Researcher: The binder covers one face of a helix near the target's C-terminus, along with nearby loops. The target is a CobQ/CobB/MinD/ParA family nucleotide binding protein from Beijerinckiaceae.

Target sequence: MTARTFVFIVCSLSGRVGKTTAARLLGDYYLASRRDFRGFDTDAHEPDFALRFSERVAIADLNTIQGQMALIDPLLADDGVPKIVDLWHRTLEPFFAVIDNTGFIAEALARGVEPILLYVDDGTPRTAEVTARIAERYPDLRLILVENEIVEREAAPEARPLTAHSFRIGKLDPTLRATIDDPGFSLSRFMLAPPPDMSIVLRAALRDWVWRIFSQFKSFELRMTLSETEHLG

Starting minibinder, 82 residues: SREAIDAVIEAFSRAEAKDSGREDARDFAEATRRLRRAFAGRPSPKFERIIRILEKGAEEMMKGDPQPLADKAFERFIELAR

In silico complex, binder last:
């Protein structure tokens, strides 16, 4: 039996928490390992994820039934191709309304598709409140917290959510940030064949930063497979 | 056995690190052996395939530079798990 097809739903209640960077890193992770992915961007106004991966990421309009179908139907495909949804914060509630109306989580699991919510911590007590509410309402939806170190935390934060896993995205030097923000820059191509004329200092720092994130994704996939095999025994 | 899985995951991450060495490869090999022991009474053909890939990867890491070989072991793991 093949591994389940993953559907990653990258979200937060807050904008400007590095949500699209997390979605980008996950997409480039699969490409760097010579695997494909299909992506969806629900922000038709500033569709940075779709612009970054124009051949793999479609804009999904959740305001129409046709747009909802164009998102949900591909997410249910058990085709071994990971799906990555960059869920604009203003579309979070509409998205979960569609999830409720369609029974998406139960249907996905029945088809061999594993939906995974990647919630990007905004550094406020709302993260704990929202993730607890989601976990209570959707007990079969796997939830992973994404901790982006560029997000400033409040002085006295609430208790952190109880999750089995979290991903951490480290701070990136502003010079490197400017480098990777160039629309023509591919993190996956960089990891496979770094530009020969790139400064060796910048190349080493960027490779280390990307590698530290990709290794967490590798660990996640290995854990999921080993945990699944344990239950089959 | 959750502890055995955790140990393998942690050791694999260290073995694939840029600054890894033979000690990290040895730790991964030990974690892999511990995982096999933890599942010894519960035979599963899929688990046996996966654990053999991890064991072979550990052997290769002990012979060479662990970081590039850990990447190869993971690619084999992904291919067989599909």
């Amino acid at each position: 039996m093949t591994a389940r097809t993953f559907v990653f739903i990258v979200c937060s209640l807050s904008g400007r928490v590095g949500k699209t960077t997390a979605a980008r890193l996950l997409g480039d992770y699969y490409l760097a390992s010579r695997r494909d992915f299909r992506g969806f961007d629900t922000d038709a106004h500033e569709p940075d994820f779709a612009l970054r991966f124009s051949e793999r990421v479609a804009i999904a309009d959740l305001n129409t039934i046709q747009g909802q179908m164009a998102l949900i139907d591909p997410l249910l495909a058990d085709d071994g191709v990971p799906k990555i949804v960059d869920l604009w914060h203003r579309t979070l509630e509409p998205f979960f309304a569609v999830i409720d109306n369609t029974g998406f989580i139960a249907e996905a699991l029945a088809r061999g598709v594993e939906p995974i919510l990647l919630y990007v911590d905004d550094g406020t007590p709302r993260t704990a409140e929202v993730t607890a509410r989601i976990a209570e309402r959707y007990p079969d939806l796997r939830l992973i917290l994404v901790e982006n170190e560029i997000v400033e935390r409040e002085a006295a934060p609430e208790a952190r959510p109880l999750t089995a896993h979290s991903f951490r995205i480290g701070k990136l030097d502003p010079t490197l940030r400017a480098t990777i923000d160039d629309p023509g820059f591919s993190l996956s191509r960089f990891m496979l064949a770094p530009p020969p004329d790139m400064s060796i200092v910048l190349r080493a720092a960027l490779r280390d930063w990307v590698w530290r994130i990709f290794s967490q994704f590798k660990s996640f996939e290995l854990r999921m497979t080993l945990s699944e095999t344990e239950h089959l025994g | 056995s959750r502890e055995a899985i955790d140990a393998v995951i942690e050791a694999f991450s260290r073995a694939e690190a840029k600054d890894s060495g033979r000690e990290d490869a040895r730790d991964f090999a030990e974690a892999t052996r511990r995982l096999r022991r933890a599942f010894a009474g519960r035979p599963s053909p899929k688990f046996e395939r996966i654990i053999r890939i991890l064991e072979k990867g550990a052997e290769e890491m002990m012979k060479g530079d662990p970081q590039p070989l850990a990447d190869k072991a993971f690619e084999r793991f992904i291919e067989l798990a599909r």

How do they meet?

Modeller: Binder helix 1 runs along the target helix from W211 to E230, with further contacts from helices 2, 3 and 4. All structures and outcomes here are computed, and none has been checked by experiment. Each variant is compared with the template, the best design so far.

Researcher: What does D to Y at position 6, in helix 1, do?

Modeller: Predicted affinity falls sharply. D6 forms a salt bridge with target R223, and with tyrosine the binder cannot be placed reliably. Losing the charge pair, adding bulk, or both may be responsible.

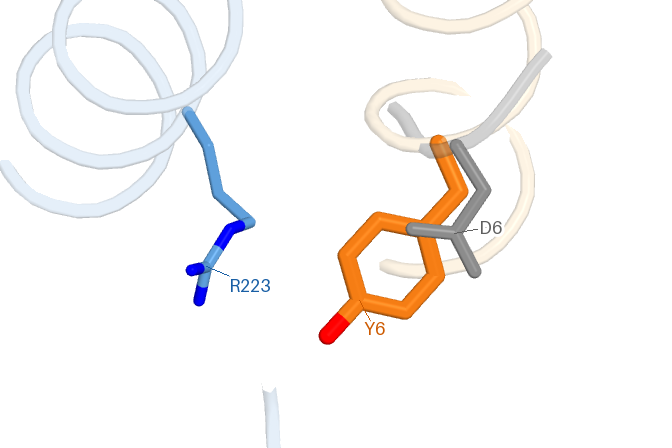
D to Y at position 6 beside target R223, with the old side chain gray, the new one orange and target residues blue. Throughout, dashed lines are the polar contacts of just the one model drawn; a bond that most other predictions lack is treated as absent in the text.

Researcher: And F to H at position 39, in helix 2?

Modeller: Computed binding holds steady. Both rings rest against target E230, and histidine adds a hydrogen bond to it without evident benefit. F39 stays.

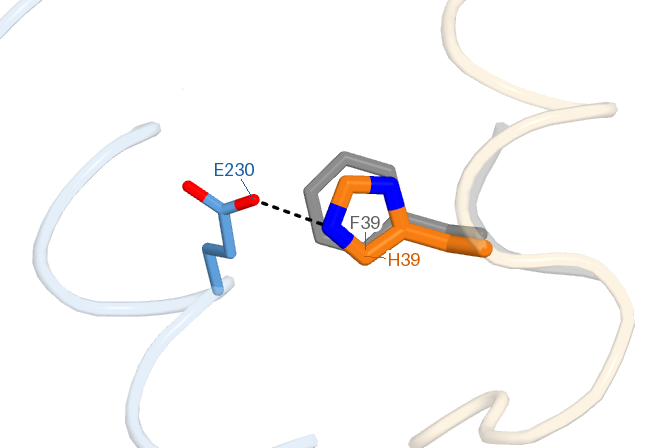
F to H at position 39, with target E230.

Researcher: I to V at position 9, in helix 1?

Modeller: This variant outperforms the template in silico and replaces it. Valine touches target S219, L222 and R223 just as isoleucine does, while binder S13 loses its hydrogen bond to S219. The smaller side chain may fit more easily, but the contacts don't explain the gain.

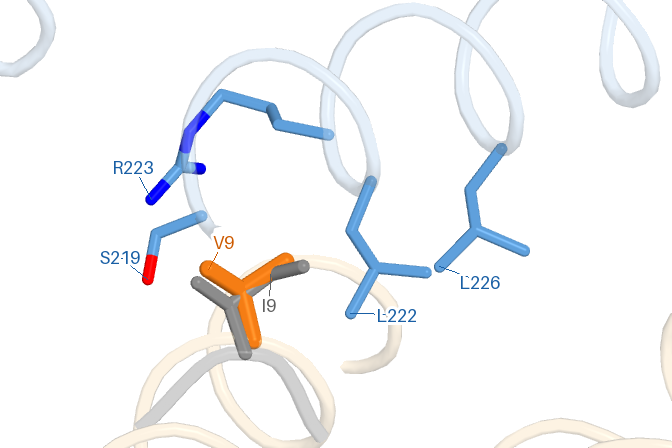
I to V at position 9, with target S219, L222, R223 and L226.

Researcher: What about R to E at loop position 42, together with A to M at position 81 in helix 4?

Modeller: Predicted affinity rises greatly, and both substitutions enter the template. Neither residue at 42 keeps contact with the target. A81 makes a backbone hydrogen bond with target A3, whereas M81 nestles against A3 and T225, and binder F47 now reaches target L226. The long nonpolar side chain plausibly fills a gap, though neither substitution is tested alone.

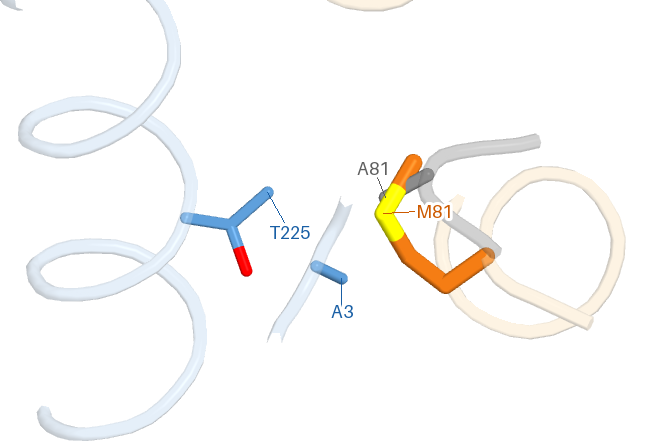
A to M at position 81, with target A3 and T225.

Researcher: R to Q at position 2, in helix 1?

Modeller: Computed binding is about the same, so R2 remains. Arginine only grazes target E230, while glutamine hydrogen-bonds to target S227. Binder S1 and I50 also gain contacts, to no apparent effect.

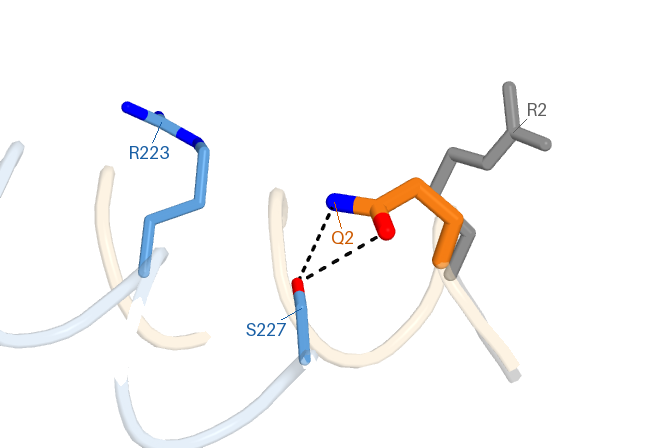
R to Q at position 2, with target R223 and S227.

Researcher: F to Y at position 47, in helix 3?

Modeller: The variant underperforms badly in silico. F47 lies against target L226 and T229; tyrosine keeps only T229, and binder K46 loses its packing there. The added hydroxyl may shift the ring off the nonpolar leucine in this template.

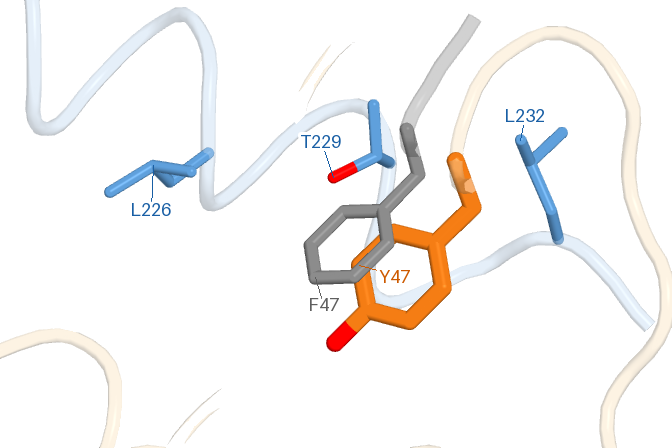
F to Y at position 47, with target L226, T229 and L232.

Researcher: R to K at position 2?

Modeller: Predicted affinity hardly moves, and the template stands. Lysine keeps the positive charge and, like arginine, merely brushes target E230, suggesting this position contributes little.

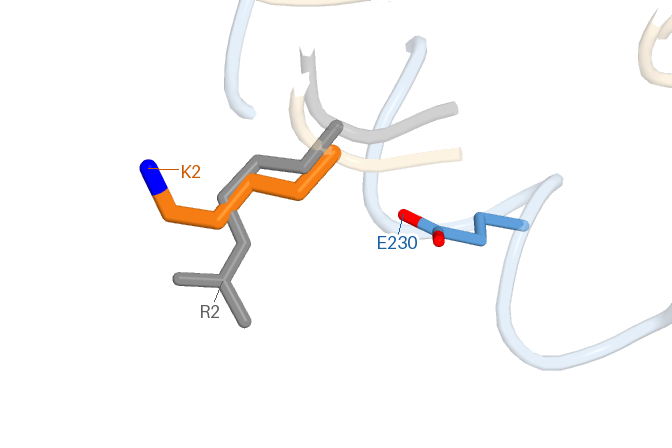
R to K at position 2, with target E230.

Researcher: How about I to D at position 5 with E to Y at position 16, both in helix 1?

Modeller: Computed binding goes down steeply, leaving no dependable model of the complex. In the template, I5 sits against target L226 and E230, while E16 touches target W211 and pairs with K218. Aspartate would put a negative charge beside a leucine and a glutamate, and tyrosine would remove a salt bridge. Either could contribute.

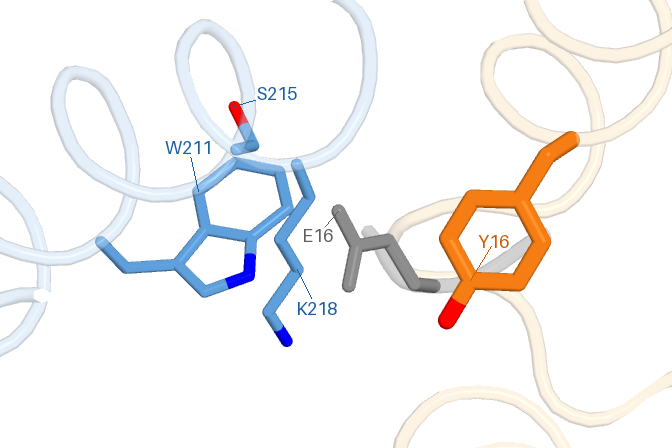
E to Y at position 16, with the variant laid onto the template's pose beside target W211, S215 and K218.

Researcher: And E to L at position 16?

Modeller: Predicted affinity rises, and L16 joins the template. Leucine gives up the salt bridge but lies against target W211, S215 and K218, with a backbone hydrogen bond to W211. The tryptophan ring and lysine's hydrocarbon stem probably suit a nonpolar partner. Nearby, binder F12, S13 and K18 gain contacts with target K218, S219 and D208 respectively, while binder V9, A17 and L35 lose some packing.

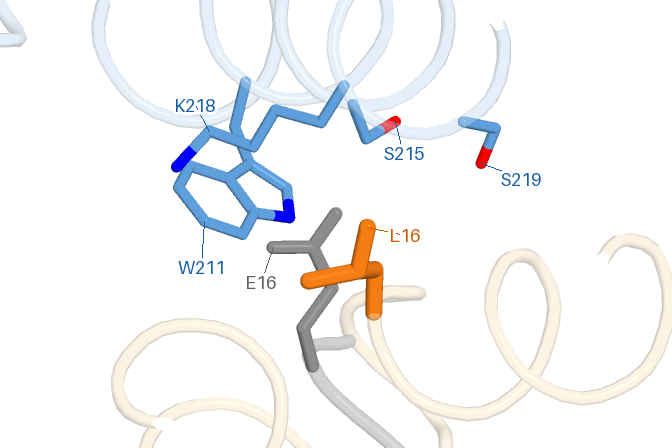
E to L at position 16, with target W211, S215, K218 and S219.

Researcher: L to E at position 69, in helix 4?

Modeller: It performs like the template in silico and isn't kept. Neither side chain steadily engages the target, which may be why the new charge is tolerated.

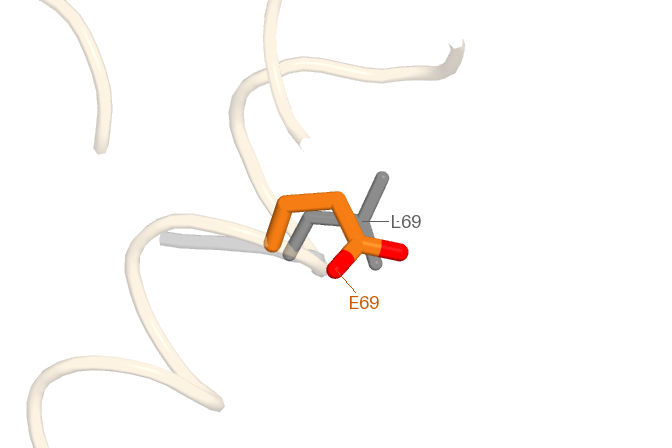
L to E at position 69, with no target residue close enough to draw.

Researcher: K to D at position 56, in helix 3?

Modeller: Computed binding stays level, so K56 is retained. The charge reverses away from the interface, and although binder L35 regains contact with target L226, no advantage follows.

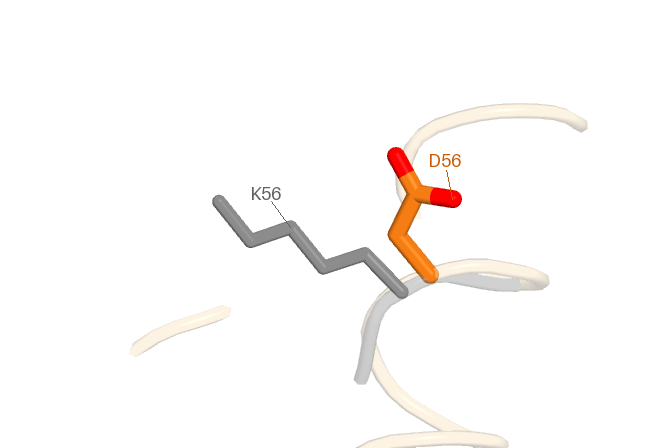
K to D at position 56, with no target residue in drawing range.

Researcher: L to Y at position 16?

Modeller: Predicted affinity falls. Tyrosine keeps leucine's contacts and adds a hydrogen bond to target K218. Binder V9 regains target L222, but binder F12 and F74 lose their packing with target K218 and E221 respectively. The larger ring may be displacing its neighbours.

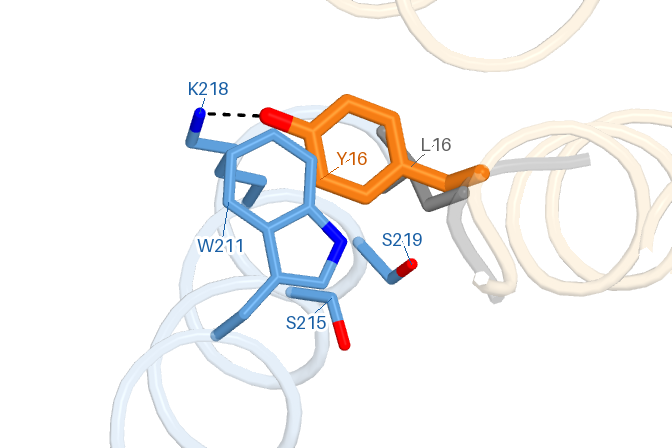
L to Y at position 16, with target W211, S215, K218 and S219.

Researcher: F to Y at position 39?

Modeller: There is no real change in computed binding, and F39 stays. Like histidine, tyrosine keeps a ring against target E230 and adds a hydrogen bond to it. Binder M81 also reaches target M1. These rings seem interchangeable here.

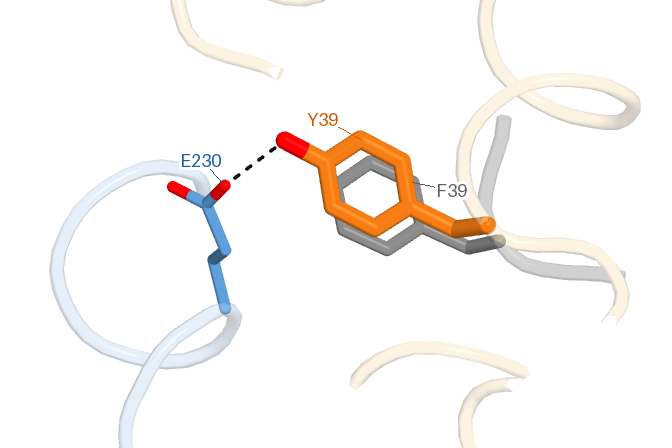
F to Y at position 39, with target E230.

Researcher: What of F to R at position 39, plus R to D at position 82, the binder's C-terminus?

Modeller: That pair underperforms by a wide margin in silico. R39 still touches target E230 and adds hydrogen bonds to T229, while D82 loses arginine's faint contact with target R34 and R35. Other contacts appear, including a salt bridge from binder K46 to target E228, but binder L16 leaves target K218, and binder Q67 and D71 leave target W211. Loosening that end may outweigh the gains, though the substitutions' effects can't be separated.

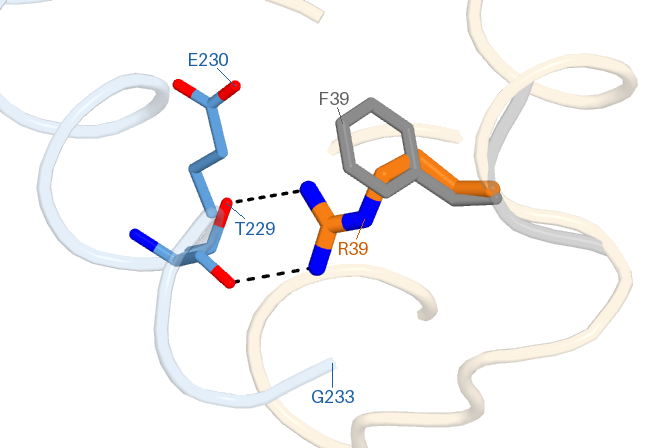
F to R at position 39, with target T229, E230 and G233.

Researcher: F to Y at position 47, combined with R to K at position 82?

Modeller: Predicted affinity is essentially unchanged, and neither is adopted. K82 makes no lasting target contact. Y47 here holds both target L226 and T229, while binder V9 and L35 regain target L222 and L226. Keeping the ring on L226 may explain why tyrosine is now tolerated, but the template has also acquired L16, so K82 can't be credited.

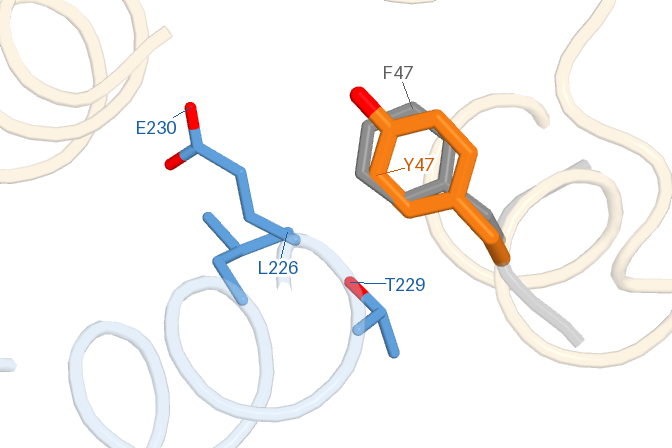
F to Y at position 47, with target L226, T229 and E230.

Researcher: K to R at position 46, in helix 3?

Modeller: The variant roughly ties with the template in silico, so K46 remains. Lysine skims the target, whereas arginine rests on target M1, hydrogen-bonds to its backbone and forms a salt bridge with target E228. Such polar contacts may only repay the cost of shedding water.

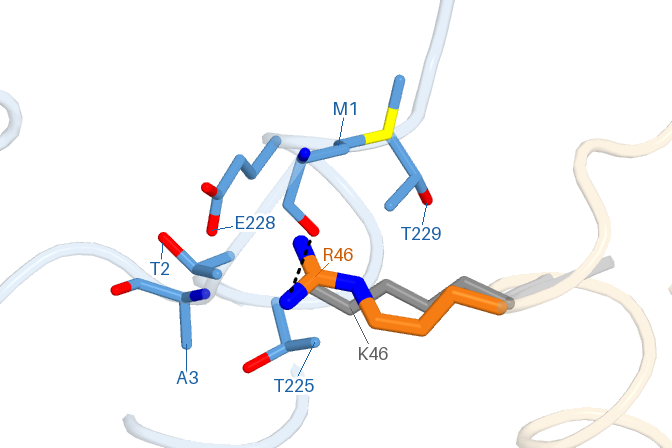
K to R at position 46, with target M1, T2, A3, T225, E228 and T229.

Researcher: E to T at position 60 in helix 3, with F to L at position 77 in helix 4?

Modeller: Computed binding is much as before, and the template stands. Position 60 stays off the interface. F77 spans target E221, L222 and T225, while the smaller leucine reaches only T225. Binder L54 loses target L222, but binder V9 gains it, and binder V8 and L35 meet target L226, which may compensate.

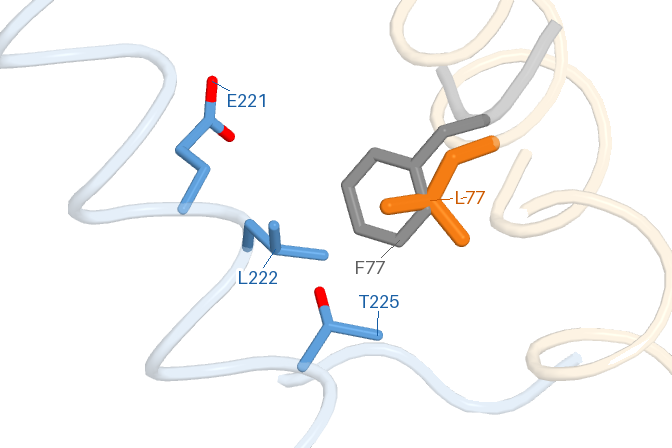
F to L at position 77, with target E221, L222 and T225.

Researcher: Which design is best overall?

Modeller: The one carrying I to V at position 9, E to L at position 16, R to E at position 42 and A to M at position 81. It far outperforms the start in silico, with a confidently predicted interface.

Its sequence: SREAIDAVVEAFSRALAKDSGREDARDFAEATRRLRRAFAGEPSPKFERIIRILEKGAEEMMKGDPQPLADKAFERFIELMR

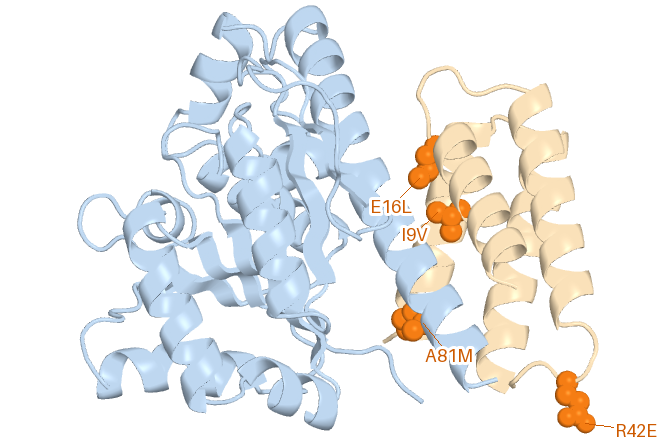
The final complex, with the target pale blue, the binder pale orange and side chains that differ from the start as orange spheres.

Researcher: So what does this target want from a binder?

Modeller: The predictions favor well-sized nonpolar side chains along its helix: valine at 9 against target S219 and R223, and leucine at 16 against target W211 and K218. Methionine at 81, between target A3 and T225, is favored too, though only assessed alongside E42. Binder I5, F12 and F47 cover target L222 and L226, and any of the rings tried at 39 suits target E230. Around this packing, binder D6, K18 and D71 pair with the opposite charges of target R223, D208 and K218.

The predictions argue against tyrosine at 6 or 16 and make it risky at 47. Aspartate at 5 is suspect, as are arginine at 39 and aspartate at 82, though each appears only in a paired substitution. Extra polar contacts from positions 2, 39 and 46 bring no computed gain, so preserving the packing along the target helix looks more valuable than adding bonds at its edge.